The binder covers a mostly β-stranded surface of the ATP synthase epsilon chain from Bartonella quintana, where hydrophobic side chains lie among polar and charged ones. It is an antibody Fv with a heavy chain (HC) and a light chain (LC). All structures and binding outcomes here are computed, not measured.

Target sequence: MENKRVEHFLFELVSPEKLVFSEQVISVVIPSASGALTVMAHHEPLVASIVLGSVRVLTSSGEKLFAVCRGVANITSSGCSLLVEKVVAVEHLSFDVLEQQISQVRATLEGDSDDRISHKVQDFFHQLTNADGVLTEA

Starting design: VH: EVQLVQSGAEVKKPGSSVKVSCKASGGTFSNFIISWVRQAPGQGLEWMGGIMILFGTPNYAQKFQGRVTITADESTSTAYMELSSLRSEDTAVYYCARIVLIGWALDIWGQGTLVTVSS VL: NFMLTQPHSVSESPGKTVTISCTRSSGSIGSRFVYWYQQRPGSAPTTVIYRGDERASGVPDRFSGSIDSSSNSASLTISGLKTEDEADYYCQSLSDDGTGMVFGGGTKLTVL

Numbering runs sequentially along each chain. Binder residues carry HC or LC, and unprefixed residues belong to the target. Initially, HC M52, HC L54 and HC F55 cover the patch around P16, V72 and L83. The loop from HC L101 to HC W104 lies across L10, E12, V14 and S81, while the light chain meets L10, L19 and S78. Each candidate is built on and compared with the baseline, the best design so far.

The HC F55W variant is predicted to bind more weakly than the baseline. The phenylalanine sits against P16, R70, G71, L83, V84 and E85, whereas tryptophan gives up R70 and L83, and neighbouring contacts rearrange. The larger ring probably fits this patch less well.

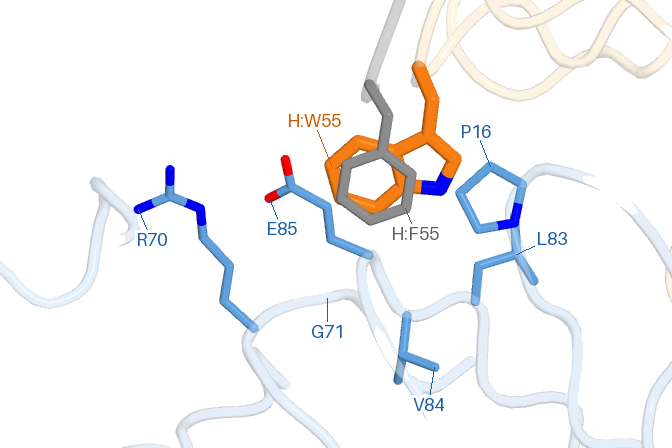
HC F55W beside P16, R70, L83 and E85, with the old side chain gray, the new one orange and target residues blue. Each close-up shows one of several predicted models, with close polar atoms joined by dashes; some don't hold up in repeat predictions, and the text doesn't count them.

Together, HC N59R, HC G103R and LC F33A sharply lower predicted affinity. In the baseline, HC N59 grazes E17, the HC G103 backbone hydrogen-bonds to E12, and LC F33 rests on L10. The candidate has no reliable binding orientation, so its contacts cannot show which substitution is responsible.

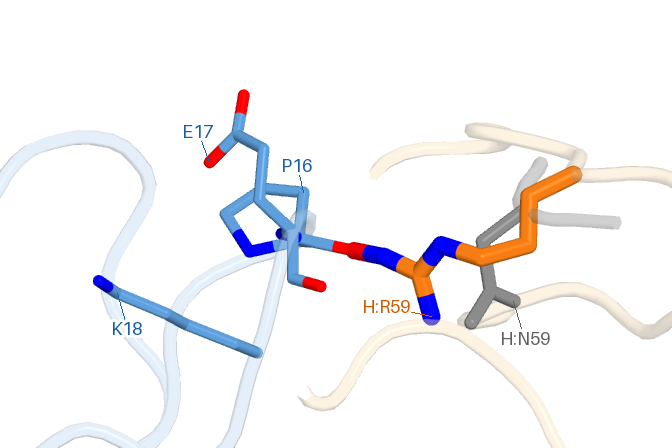
HC N59R with target P16, E17 and K18.

For the variant with HC M52W, HC F55N and HC W104L, computed affinity declines steeply. The original side chains form a hydrophobic cover over V14, P16, L19 and L83. Reshaping it and adding a polar amide may spoil the fit, although the new placement is too uncertain to confirm this.

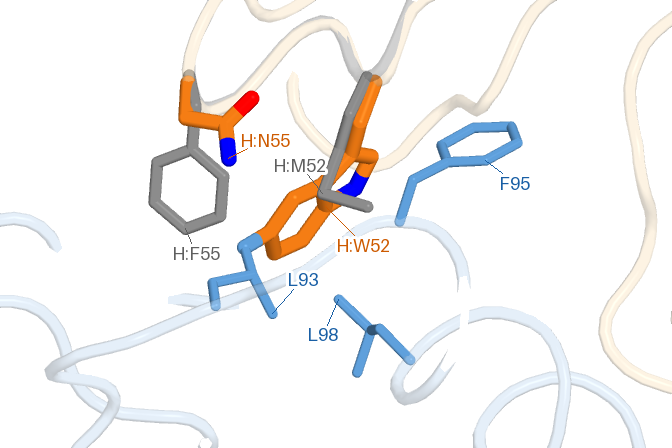
HC F55N and HC M52W with target L93, F95 and L98.

The binder with LC R51M is predicted to underperform the baseline by a wide margin. Arginine hydrogen-bonds to S78, and with methionine no dependable complex emerges. This lone substitution suggests that the position needs arginine's charge or polar end.

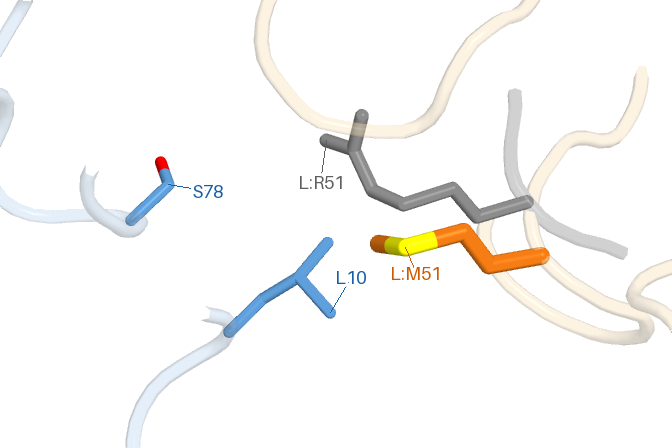
LC R51M with target L10 and S78.

The combination of HC N31S, HC P58A and HC G103H is predicted to reduce affinity greatly. HC N31 only brushes V72 and HC P58 has no stable contact, which casts suspicion on replacing the glycine beside E12. Losing proline could also alter the backbone, and the unreliable model cannot separate these possibilities.

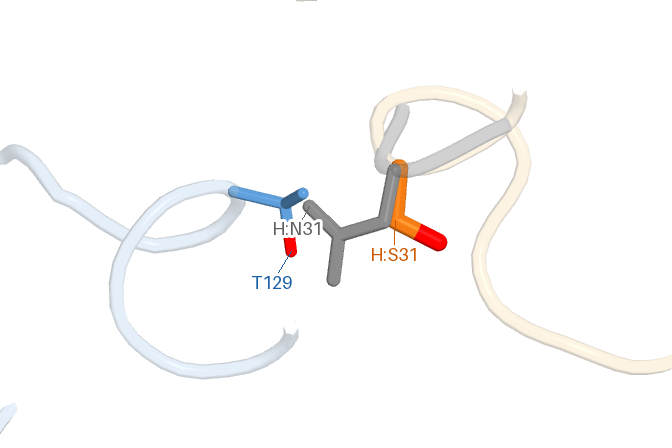
HC N31S with target T129.

The candidate with HC M52T, HC G103K and LC G98T is expected to bind far more weakly. It shortens the side chain lying on P16 and L83 and replaces the glycines whose backbones bond to E12 and L19. Lost packing and crowding are both plausible, but its position on the target is unresolved.

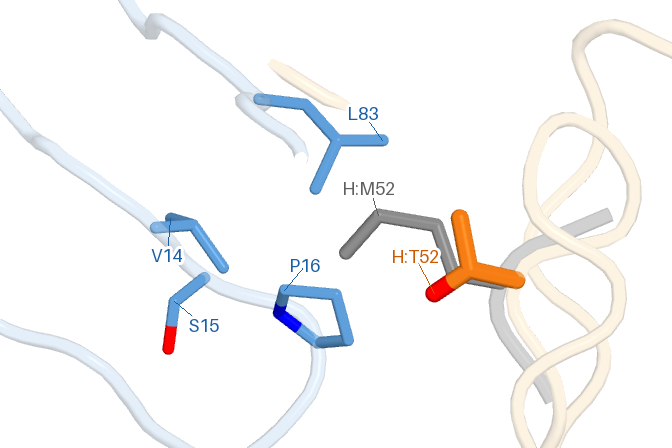
HC M52T with target V14, S15, P16 and L83.

Introducing HC F32N, HC W104F and LC T99N lowers modelled affinity severely. Beforehand, HC W104 lies on V14 and L19, LC T99 skims E17 and K18, and HC F32 makes no lasting contact. No credible bound arrangement remains, and the cause could lie in loop support as well as in direct packing.

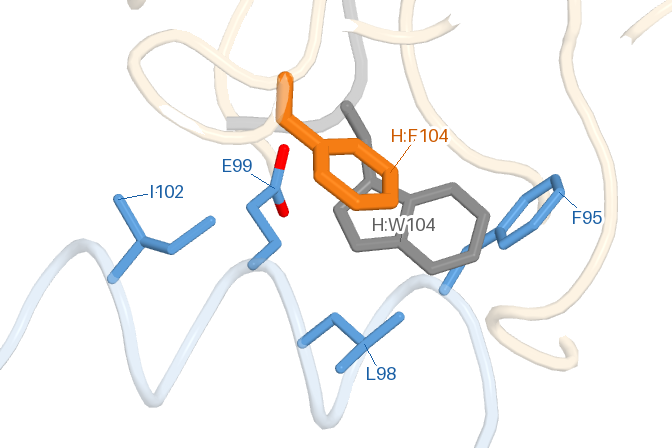
HC W104F with target residues F95, L98, E99 and I102.

With HC F55E, HC G103Y and HC W104V, expected affinity falls far below the baseline. A charge replaces the ring on P16 and L83, bulk arrives at the position facing E12, and less side chain remains to cover V14 and L19. Any of these could hurt, and the candidate cannot be placed with confidence.

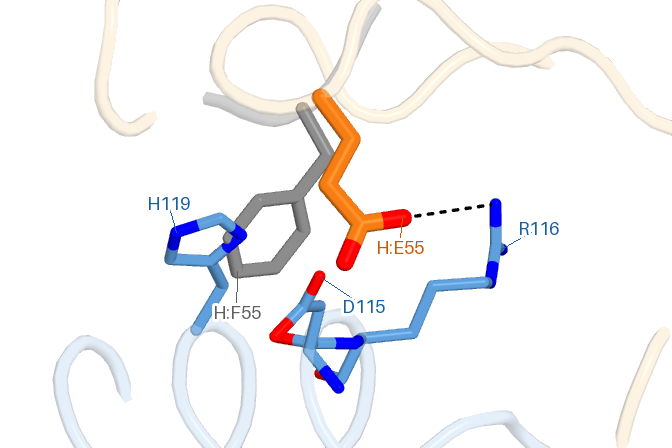
HC F55E with target D115, R116 and H119.

The binder with LC G52N is predicted to outbind the baseline and takes its place. Neither glycine nor asparagine touches the target consistently. Elsewhere, HC L54 leaves G71 and LC R51 loses its hydrogen bond to S78, so that particular bond appears dispensable. The contacts do not explain the gain.

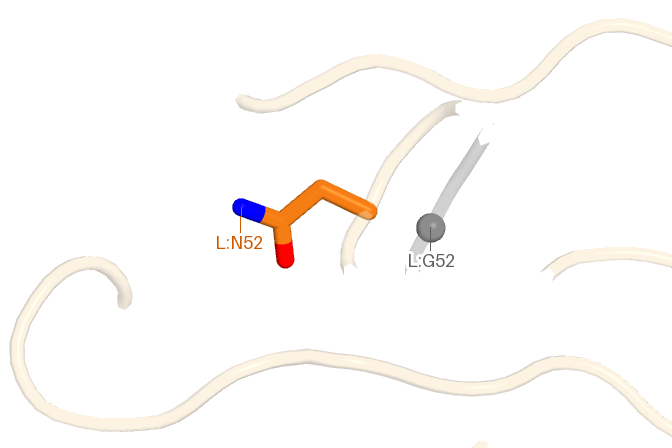
LC G52N, with no target residue near enough to draw.

The set HC N31T, LC G98D and LC T99S is predicted to leave affinity about the same, and is not kept. LC D98 retains the backbone hydrogen bond with L19 and leans on K18, while LC S99 loosens its own contact with K18. HC T31 stays peripheral. LC R51 replaces LC F33 on L10 and bonds to S22, so gains and losses may cancel.

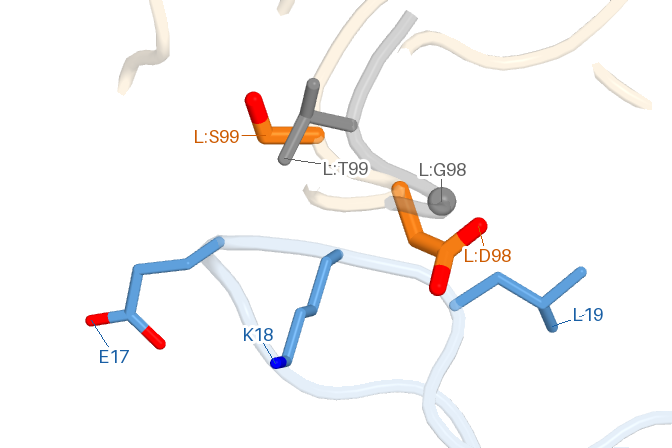
LC G98D and LC T99S with target E17, K18 and L19.

The variant with HC F55R, LC R32I and LC G98V is predicted to show much weaker binding. It puts a positive charge where phenylalanine meets R70, removes an arginine that grazes L19, and adds a branched side chain where the backbone bonds to L19. Repulsion or backbone strain could contribute, but no trustworthy complex is available to check.

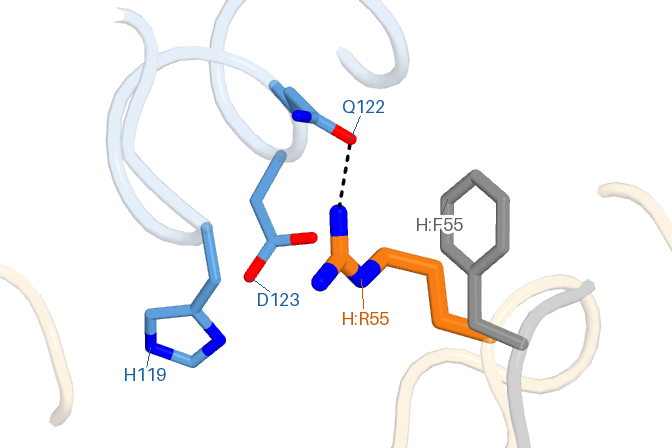
HC F55R with target H119, Q122 and D123.

Pairing HC G103K with LC T99R drastically lowers predicted affinity. The baseline residues engage E12 and K18 respectively, while the candidate finds no well-defined placement. Lysine might seem to complement E12, yet every candidate replacing HC G103 has fared badly. Space there may be limited, although other substitutions always accompany the change, here an arginine near the like-charged K18.

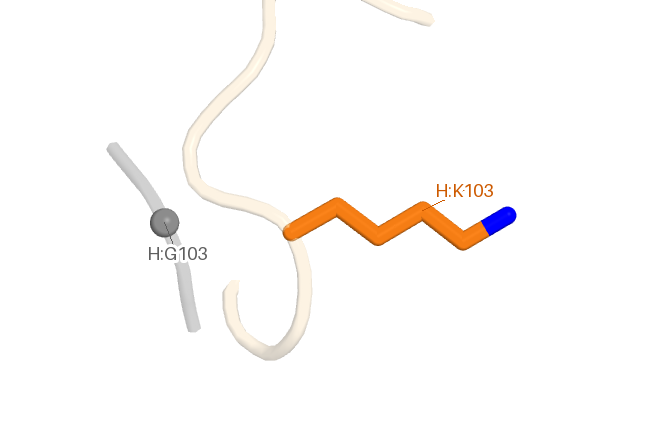
HC G103K, with no target residue near enough to draw.

For the LC L94D variant, computed affinity declines. Leucine nestles against L19, which aspartate scarcely reaches. HC I102 and LC F33 also lose L10, and HC F55 loses L83. A short, charged side chain is probably a poor partner for the hydrophobic L19.

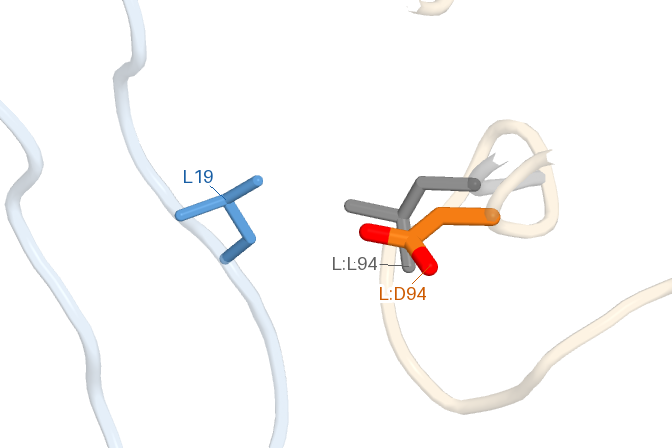
LC L94D with target L19.

The binder with HC W104F, LC G98D and LC T99S is expected to outbind the baseline slightly, and all three substitutions are carried forward. HC F104 still covers V14 and L19, and LC D98 keeps the backbone bond to L19. LC S99 eases away from K18, and LC F33 leaves L10. The same LC pair was neutral alongside HC N31T, which hints at a benefit from the smaller ring without isolating it. The earlier setback involving HC W104F evidently depends on the surrounding sequence.

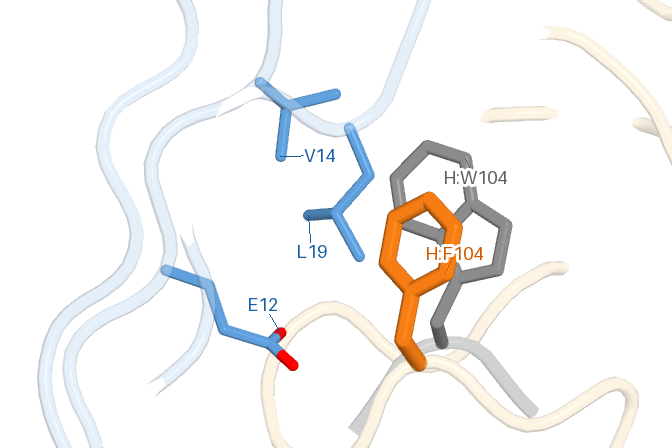
HC W104F with target E12, V14 and L19.

HC I102F, compared with the baseline, is predicted to reduce affinity. Phenylalanine keeps isoleucine's contacts with L10 and the stretch from S78 to S81, and adds packing and a backbone hydrogen bond at E12. However, neighbouring HC L101 loses L83. The ring may shift the loop at a cost that outweighs the added contacts.

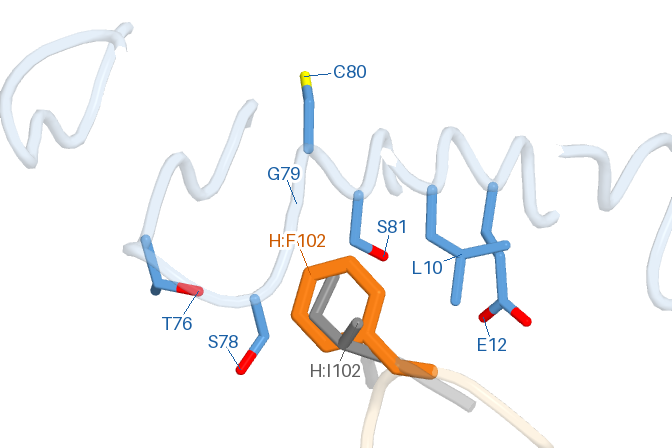
HC I102F with target L10, E12, T76 and S78 to S81.

The LC F33N variant is predicted to bind more strongly, and it becomes the baseline. By this stage the phenylalanine only brushes S22, and asparagine makes no persistent contact. LC R51, however, gains a salt bridge with E12. The benefit may be indirect, with the smaller polar residue letting arginine reach the carboxylate.

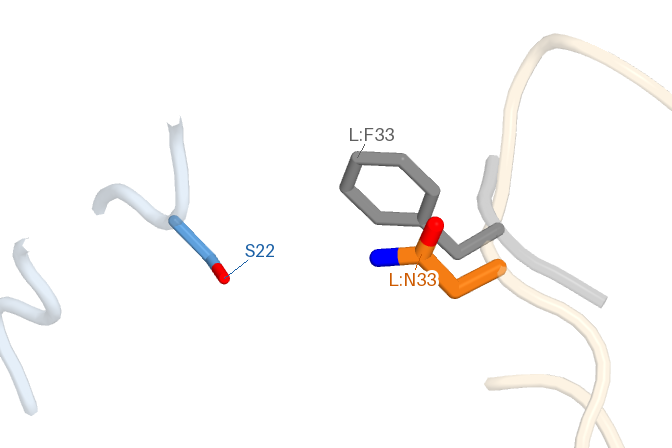
LC F33N with target S22.

Adding HC S30R and HC N31T raises predicted affinity slightly, and both are retained. HC position 30 has no stable target contact before or after. HC T31 lightly touches V72 and L83, as asparagine does, but no longer reaches N74. These marginal contacts do not account for the improvement.

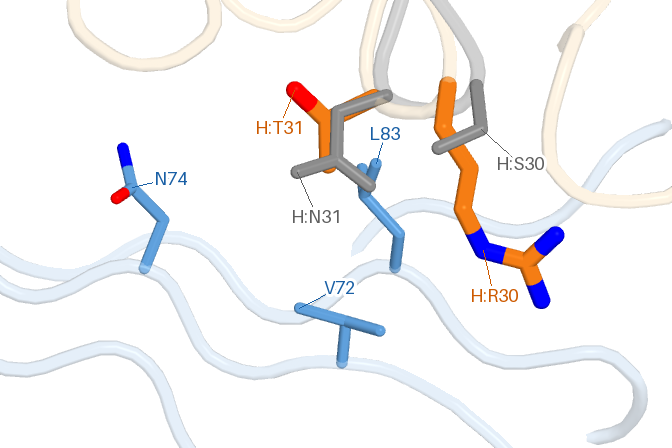
HC N31T and HC S30R with target V72, N74 and L83.

The best design overall carries HC S30R, HC N31T, HC W104F, LC F33N, LC G52N, LC G98D and LC T99S. It is predicted to bind far better than the starting design, with a confidently modelled interface.

Final design: VH: EVQLVQSGAEVKKPGSSVKVSCKASGGTFRTFIISWVRQAPGQGLEWMGGIMILFGTPNYAQKFQGRVTITADESTSTAYMELSSLRSEDTAVYYCARIVLIGFALDIWGQGTLVTVSS VL: NFMLTQPHSVSESPGKTVTISCTRSSGSIGSRNVYWYQQRPGSAPTTVIYRNDERASGVPDRFSGSIDSSSNSASLTISGLKTEDEADYYCQSLSDDDSGMVFGGGTKLTVL

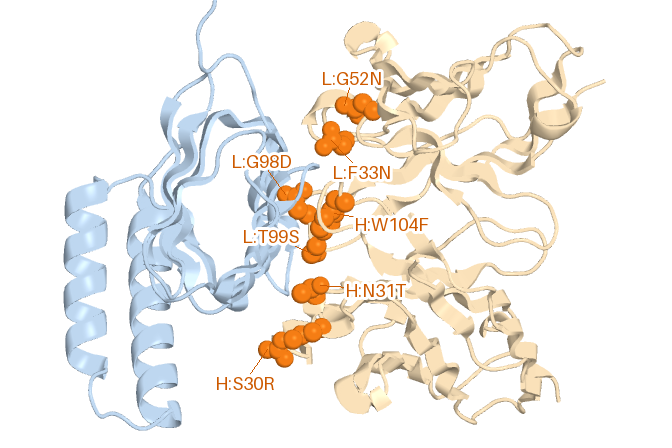
The final complex, with the target pale blue, the binder pale orange and side chains that differ from the start as orange spheres.

Against this target, the predictions favor closely fitted hydrophobic side chains at the centre. HC M52, HC L54 and HC F55 cover the patch around P16, V72 and L83, with HC T57 also on P16. HC L101 meets N74 and L83, HC I102 meets L10, HC F104 covers V14 and L19, and LC L94 gives L19 another nonpolar partner. Backbone hydrogen bonds tie HC L101 to S81, HC G103 to E12, and LC position 98, as glycine or aspartate, to L19. Beside this core, the models favor arginine at LC 51 to pair with E12, and asparagine at LC 33 and LC 52, where the benefit appears indirect.

The predictions disfavor tryptophan at HC 55, phenylalanine at HC 102, aspartate at LC 94 and methionine at LC 51. Less certainly, because the evidence comes from combined substitutions, they also argue against polar or charged residues at HC 55 and large side chains at HC 103.